# Shaping a nanobody against a DUF3791 domain-containing protein

The starting design was a nanobody (VHH) that had no reliably predicted position on its target, a DUF3791 domain-containing protein from the FCB group.

Starting nanobody: DVQLVESGGGSVQAGGSLRLSCAASGKTGSIYHFGWFRQAPGKEREGVAAGNTYNGATYYADSVKGRFTVSLDNAENTVYLQMNSLKPEDTALYYCAALFLVRVGGRLVSFDPYWGQGTQVTVSS

Target: MTYEQLDFTTYCIGLLACRLGMNQRDVYDKLKESSILDDYIVKAYEVLHTFSSDYIADDLLGYMKEKGVIE

The two are predicted to dock like this:
């Protein structure tokens, strides 16, 4: 994981924590256990990081719902 | 190996229209995310438009909202960008990008990002 990927991952966790009303550790755990963090967020950095925070948050929430990580 | 090839760029006068295409070739899984990006000389690359295949949501940068439309032809594995009401500020090298789902035995194992080489769009006043 590069510095840019780590920074983006931390940013995404913050966005989701705000949207879900969860602490960042719990968000990290959900993303890690579902493999969304390693298989999606880290790998999608080059594509996703250039979009708005609202788009990124909506995309991640939608994907988490699709994978059954949240309701 | 997957290749993305952009086409449809060119020169047009302000107020004109262009349609960019991005054809994916080679063996791969399904397109999961697709997007268009642009870079003007001396500027950083910016995301212009994007879409996904899991819920159909789209994104547009504020500078192009209402003028540009992104779409995907699943049957041809081709991403499009319709650009209307073009302005000189839209002059840039336009890139497509795509994230592909890779599945083994029905299980998701990878997303792989691919970029095209770019197609030039020049809008004169």
């Amino acid at each position: 994981m590069t510095y840019e990927q780590l920074d983006f991952t931390t940013y995404c966790i913050g966005l989701l924590a705000c949207r879900l009303g969860m602490n960042q550790r719990d968000v990290y755990d959900k993303l890690k256990e579902s493999s969304i963090l390693d298989d999606y967020i880290v790998k999608a950095y080059e594509v996703l990081h250039t979009f708005s925070s609202d788009y990124i948050a909506d995309d991640l929430l939608g994907y988490m719902k699709e994978k059954g990580v949240i309701e | 190996d997957v290749q993305l090839v952009e086409s449809g760029g060119g020169s047009v006068q302000a107020g004109g229209s262009l349609r960019l295409s991005c054809a994916a070739s080679g063996k791969t899984g399904s397109i999961y995310h697709f997007g268009w990006f642009r870079q003007a000389p001396g500027k950083e690359r910016e995301g212009v438009a994007a879409g996904n295949t899991y819920n159909g949501a789209t994104y547009y940068a504020d500078s192009v909202k209402g003028r540009f439309t992104v779409s995907l032809d699943n049957a041809e594995n081709t991403v499009y960008l319709q650009m209307n009401s073009l302005k000189p500020e839209d002059t840039a090298l336009y890139y497509c990008a795509a994230l592909f789902l890779v599945r083994v035995g029905g299980r998701l194992v990878s997303f792989d990002p691919y970029w095209g080489q770019g197609t030039q769009v020049t809008v004169s006043s």

Nothing here was measured experimentally: the structures and the effects on binding are all computed. Each variant was compared with the reference, the best design up to that point. Numbering runs sequentially along each chain rather than by an antibody scheme, and residues belong to the nanobody unless marked as the target's.

## 1. A50→N, N52→W, L99→R and P113→D

Two swaps fell in CDR2 and two in CDR3, at positions with no assignable contacts. The calculation disfavored the variant. It also lacked a dependable pose, leaving no structural explanation.

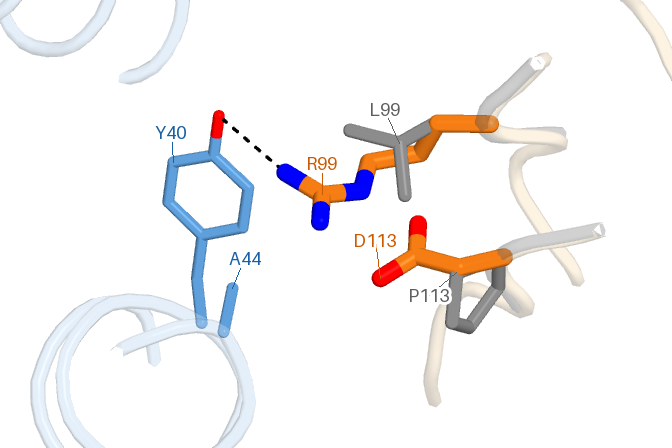
L99→R and P113→D near target Y40 and A44, with the old binder overlaid on the new pose (old side chains gray, new orange, target blue). Only one of the repeated predictions is pictured each time, with dashes for its possible hydrogen bonds; only those that persist from model to model count as bonds in the text.

## 2. Y54→H

This swap replaced a CDR2 tyrosine whose partners were unknown. The variant was expected to be a stronger binder and became the reference.

A defined pose emerged, with H54 hydrogen-bonding to the backbone of target D59 and resting against target D59 and G62. A smaller ring able to donate hydrogen bonds may suit this acidic helix.

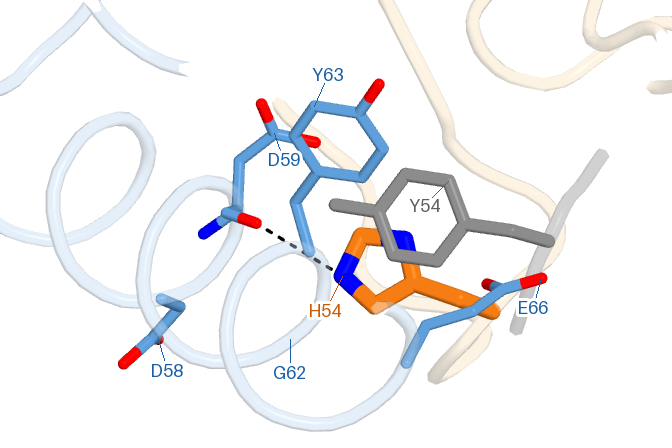
Y54→H beside target D59, G62 and E66.

## 3. H33→I, A57→L and L101→S

In CDR1, H33 lay against target L48 and Y55, hydrogen-bonding to the latter. A57 in CDR2 also met target Y55, while L101 in CDR3 had no regular partner. Together the swaps were predicted to be highly advantageous, and all were kept.

I33 contacted target V47 and L48, and L57 stretched across target Y55, D58 and D59. H54 exchanged target G62 for E66, and Y32 left target Y63. Better nonpolar packing is a plausible cause, though no swap was tested alone.

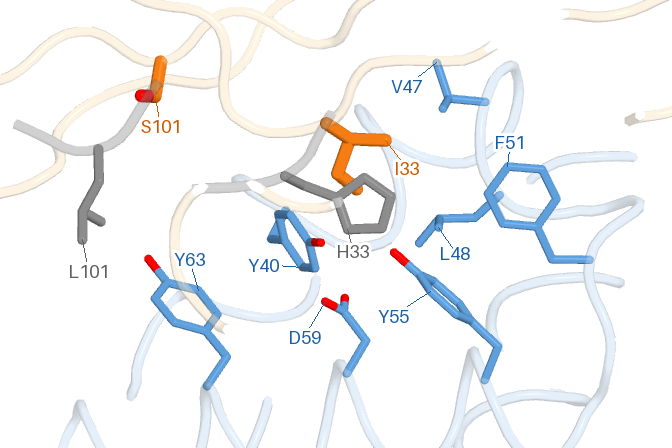
H33→I and L101→S, with target V47, L48 and Y55.

## 4. F100→Y

F100 in CDR3 made no lasting contact with the target. Adding a hydroxyl to its ring was strongly favored by the calculation, and this variant became the reference.

Y100 had no consistent partner either, so direct contacts do not explain the gain. An effect on the loop's shape is possible.

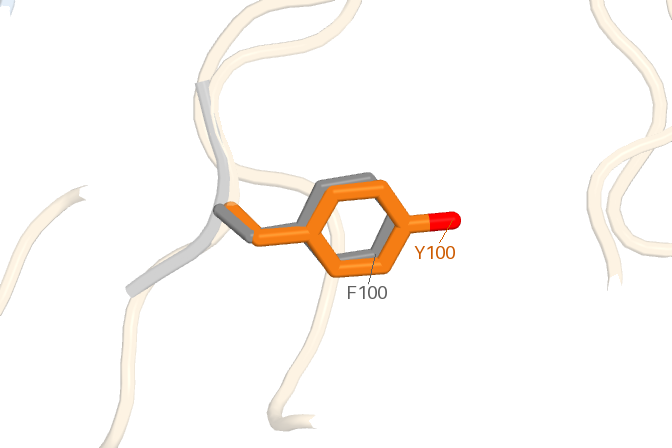
F100→Y, with no target residue near enough to draw.

## 5. Y32→W, L99→V, L108→I and P113→A

Y32 in CDR1 leaned on target Y40. In CDR3, L99 covered target Y40 and A44, L108 met target Y63, and P113 grazed target K43 and V47. The variant was expected to be a much weaker binder.

W32 reached target Y40 and Y63, V99 shifted to target A44 and V47, and I108 and A113 made only light contact. H54 traded its hydrogen bond to target E66 for one to target D59. Bonds from N55 to target D59 and from the G47 backbone to target T50 disappeared, suggesting a disturbance well beyond the swapped sites.

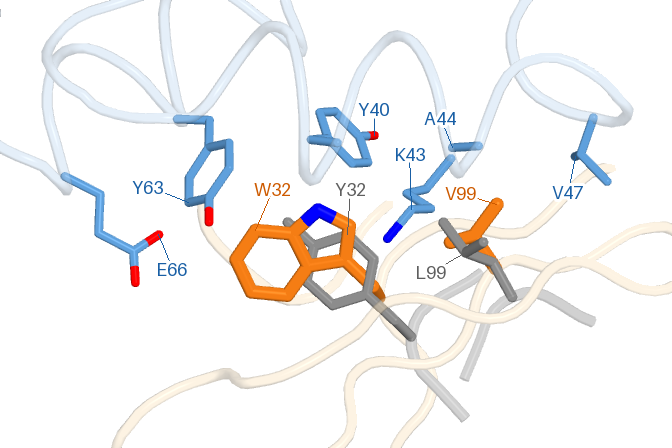
L99→V and Y32→W among target Y40, A44, V47 and Y63.

## 6. H54→D, T58→L, S110→N and P113→A

H54 lay against target E66 and hydrogen-bonded to it. T58 in CDR2 brushed target Y55, S110 in CDR3 had no stable partner, and P113 skimmed target K43 and V47. The combination was predicted to be very damaging.

D54 placed a negative charge beside target E66, and N55 lost its bond to target D59. Repulsion probably contributed, since contacts at the other swapped sites changed little.

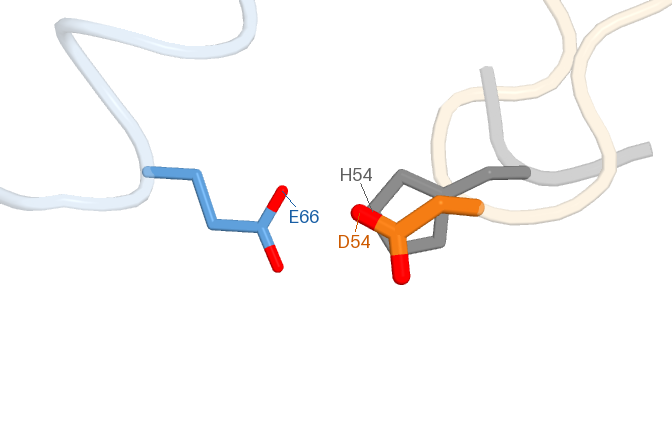
H54→D next to target E66.

## 7. Y32→W, S110→T and P113→A

In the reference, Y32 contacted target Y40, S110 was unengaged, and P113 lightly touched target K43 and V47. The calculation strongly disfavored these swaps.

W32 hydrogen-bonded to target Y40 and T110 to target K43, but the hydrogen bonds lost in variant 5 were lost again. The new bonds apparently did not compensate. Both variants paired Y32→W with P113→A, so neither swap could be singled out.

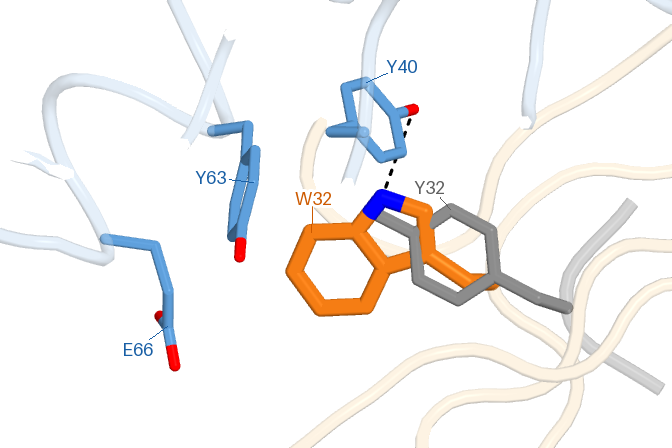
Y32→W with target Y40, Y63 and E66.

## 8. L99→V, V104→R, L108→I and S110→N

Within CDR3, L99 sat on target Y40 and A44 and L108 on target Y63, while V104 and S110 made no persistent contact. Much weaker binding was predicted.

I108 kept target Y63 and N110 bonded to target K43, but V99 gave up both of leucine's partners for target V47. As in variant 5, valine may have been too short to reach target Y40, although the accompanying swaps cloud that reading.

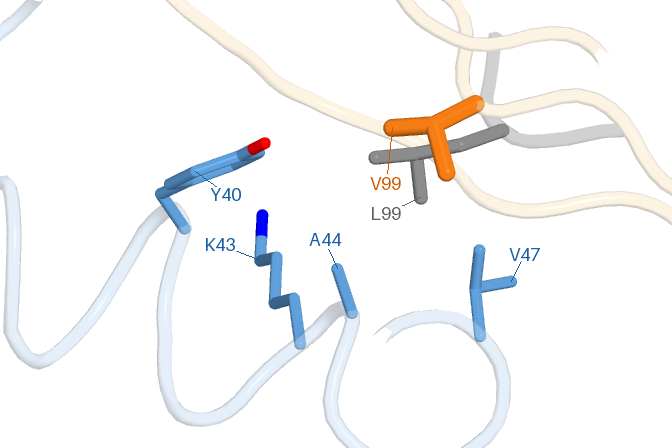
L99→V facing target Y40, A44 and V47.

## 9. N52→H

N52 in CDR2 hydrogen-bonded to target D59. Histidine here was heavily disfavored by the calculation.

H52 retained the bond, and R103 gained a salt bridge to target E66. However, N55 lost its bond to target D59, and L99 left target A44. The bulkier ring probably prevented positions 52 and 55 from sharing one aspartate.

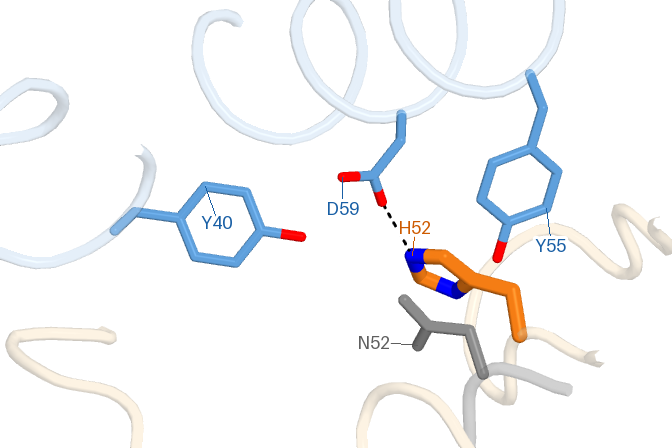
N52→H near target Y40, Y55 and D59.

## 10. L108→I

L108 rested on target Y63. Its isomer was predicted to be tolerated, with no clear change, and the reference stayed.

I108 only grazed that ring, which suggests that close packing here mattered little.

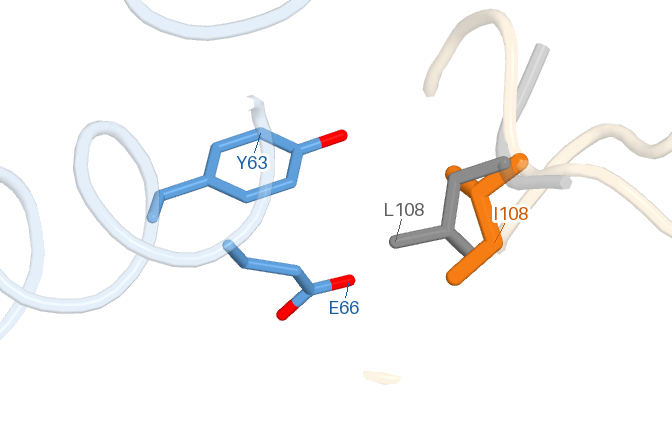
L108→I beside target Y63 and E66.

## 11. A50→V

The methyl group of A50 in CDR2 sat against target F51. With valine, the nanobody was expected to be a far weaker binder.

V50 still met target F51, and framework F37 gained contact with target T50, but the G47 backbone lost its bond to that threonine. The extra bulk may have wedged apart a close fit.

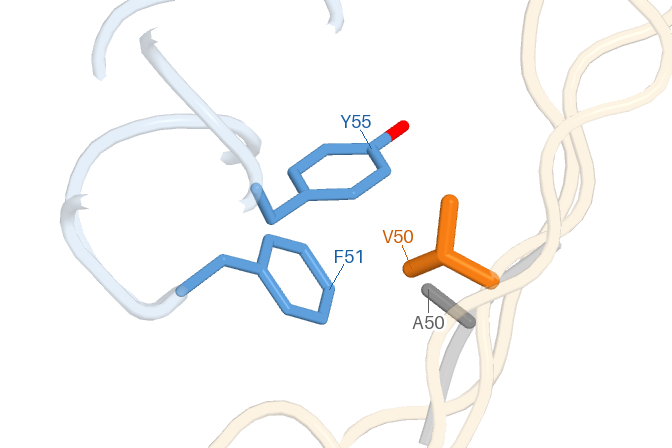
A50→V with target F51 and Y55.

## 12. L57→A, L108→I, D112→E and P113→A

L57 spanned target Y55, D58 and D59, and L108 met target Y63. In CDR3, D112 and P113 brushed target K43, the proline also reaching target V47. The calculation disfavored the variant by a wide margin.

A57 kept only a faint touch on target Y55, the swapped CDR3 residues made little or no contact, and N55 lost its bond to target D59. Removing the broad contact of L57 was a likely, though unisolated, cause.

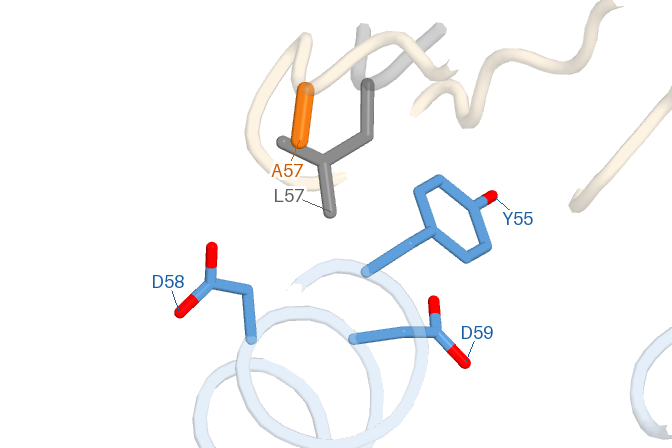
L57→A opposite target Y55, D58 and D59.

## 13. I33→V

In this reference, I33 made only glancing contacts with target Y40, V47, L48 and Y55. Shortening it by one carbon was predicted to be severely damaging.

V33 no longer reached target L48. Isoleucine may fill this nonpolar space more usefully than its light contacts imply.

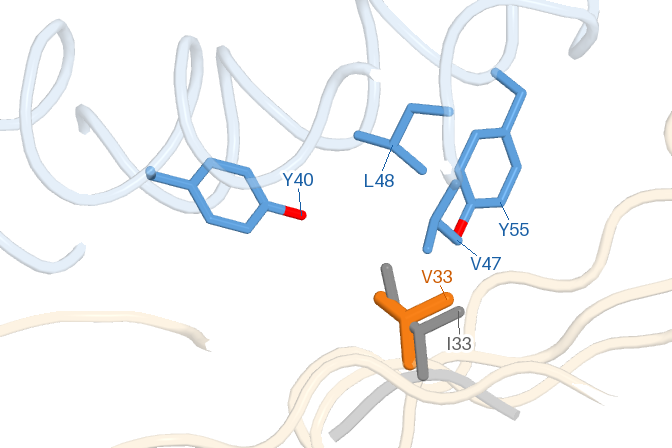
I33→V amid target Y40, V47, L48 and Y55.

## 14. Y59→R, L99→F and L108→H

Y59 in CDR2 lay across target F51, S52 and Y55 and hydrogen-bonded to the backbone of target T50. L99 contacted target Y40 and A44, and L108 target Y63. This set was strongly disfavored by the calculation.

The nanobody could no longer be placed reliably. Losing the ring at 59 or crowding position 99 might be responsible, but there were no contacts to check.

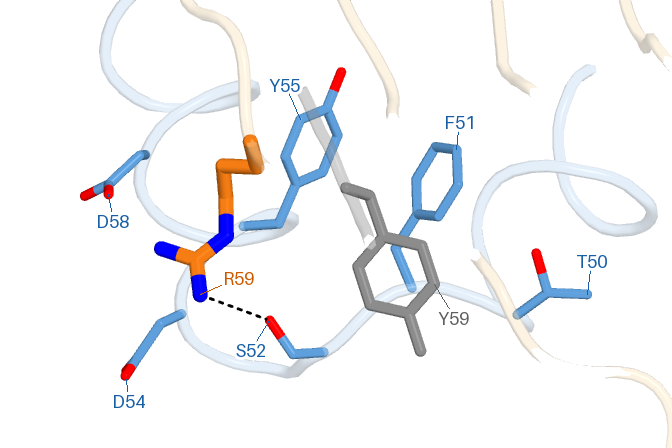
Y59→R near target T50, F51, S52 and Y55.

## 15. Y32→D, Y59→L and F111→Y

Y32 touched target Y40, Y59 engaged target T50, F51, S52 and Y55, and F111 in CDR3 bridged target Y40 and Y63. The expected result was a much weaker binder.

Again no trustworthy pose remained. Altering several aromatic contacts at once may have removed too much support.

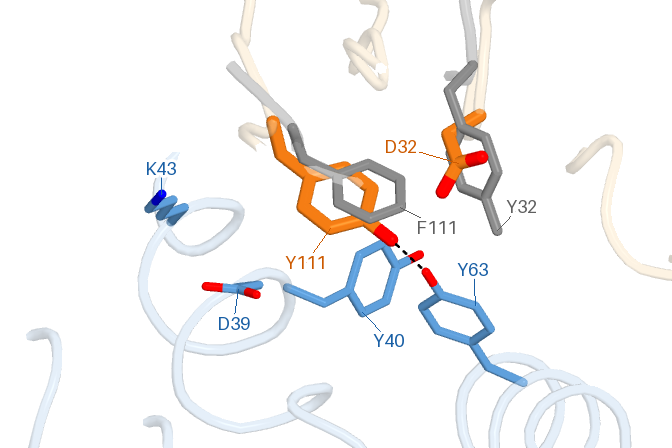
F111→Y and Y32→D with target D39, Y40 and Y63.

## 16. I33→S

Serine replaced the isoleucine that skimmed target Y40, V47, L48 and Y55. The swap was predicted to be highly damaging.

S33 lightly touched target Y40, V47, L48 and D59. Y32 gained a hydrogen bond to target E66, but H54 and N55 lost theirs, and L57 slipped off target D59. Together with the valine result, this suggests that position 33 needs enough nonpolar bulk.

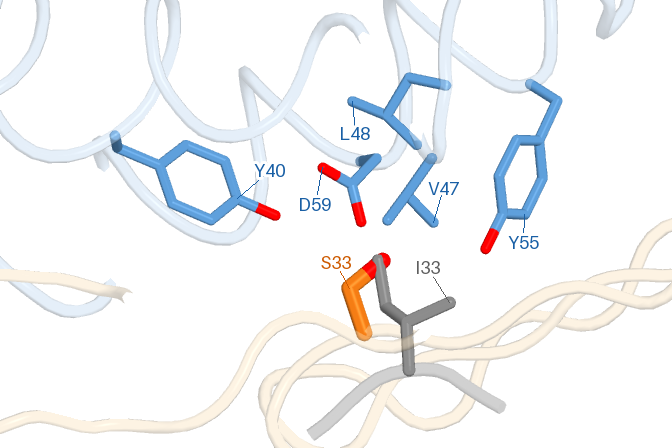
I33→S among target Y40, V47, L48 and D59.

## 17. Y32→W, F34→M, Y59→F and V102→I

Y32 rested on target Y40, and Y59 covered target F51, S52 and Y55 while bonding to the target T50 backbone. F34 in CDR1 and V102 in CDR3 had no regular target partners. The calculation favored this variant, making it the reference.

W32 hydrogen-bonded to target Y40 and lay against target Y40 and Y63. F59 kept the ring's contacts without the hydrogen bond, suggesting that the hydroxyl was dispensable. M34 and I102 remained unengaged. Elsewhere, N52 added a bond to target Y55, L99 reached target V47, and F111 met target D39. No single swap can be credited, but tryptophan at 32 was evidently acceptable in this company.

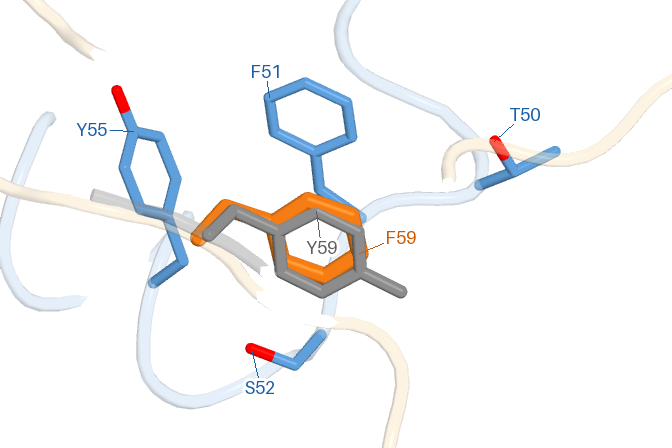
Y59→F beside target T50, F51, S52 and Y55.

## The resulting design

Variant 17 was the best overall and was expected to be a far stronger binder than the start. It carried Y32→W, H33→I, F34→M, Y54→H, A57→L, Y59→F, F100→Y, L101→S and V102→I.

Final nanobody: DVQLVESGGGSVQAGGSLRLSCAASGKTGSIWIMGWFRQAPGKEREGVAAGNTHNGLTFYADSVKGRFTVSLDNAENTVYLQMNSLKPEDTALYYCAALYSIRVGGRLVSFDPYWGQGTQVTVSS

Its confidently predicted interface covered helical parts of the target and the target loop from T50 to S52. The framework took part too: F37 contacted target V47 and F51, while E44, the G47 backbone and W115 hydrogen-bonded to target H49, T50 and E46, respectively.

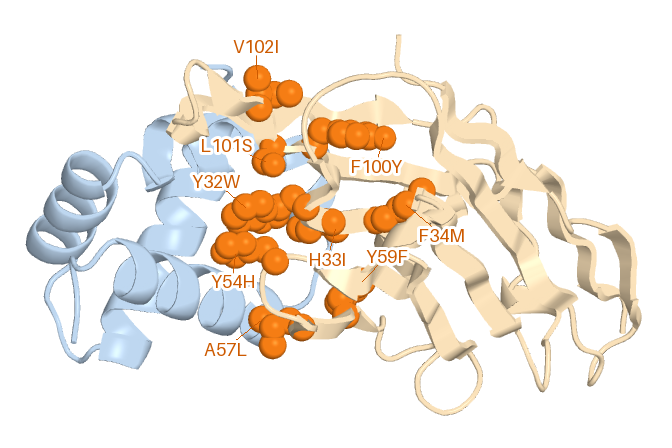
The whole final complex, with the target pale blue, the nanobody pale orange and side chains that differ from the start as orange spheres.

## What this target wants from a binder

The predictions favor closely sized hydrophobic side chains over the target's nonpolar surface. Aromatic rings at 32 and 111 meet target Y40 and Y63, and another at 59 covers target F51 and Y55. Isoleucine at 33 and leucine at 99 face the patch around target V47, leucine at 57 reaches along target Y55 to D59, and a small alanine at 50 fits against target F51.

Along the acidic helix, they favor hydrogen-bond donors: N52 and N55 for target D59, and H54 for target E66. They also prefer tyrosine to phenylalanine at 100, for reasons the contacts do not reveal.

The calculations argue against shrinking position 33 or enlarging 50 or 52. More tentatively, because these swaps came only in combinations, they discourage a negative charge at 54, shorter side chains at 57 or 99, loss of the ring at 59, and replacement of P113.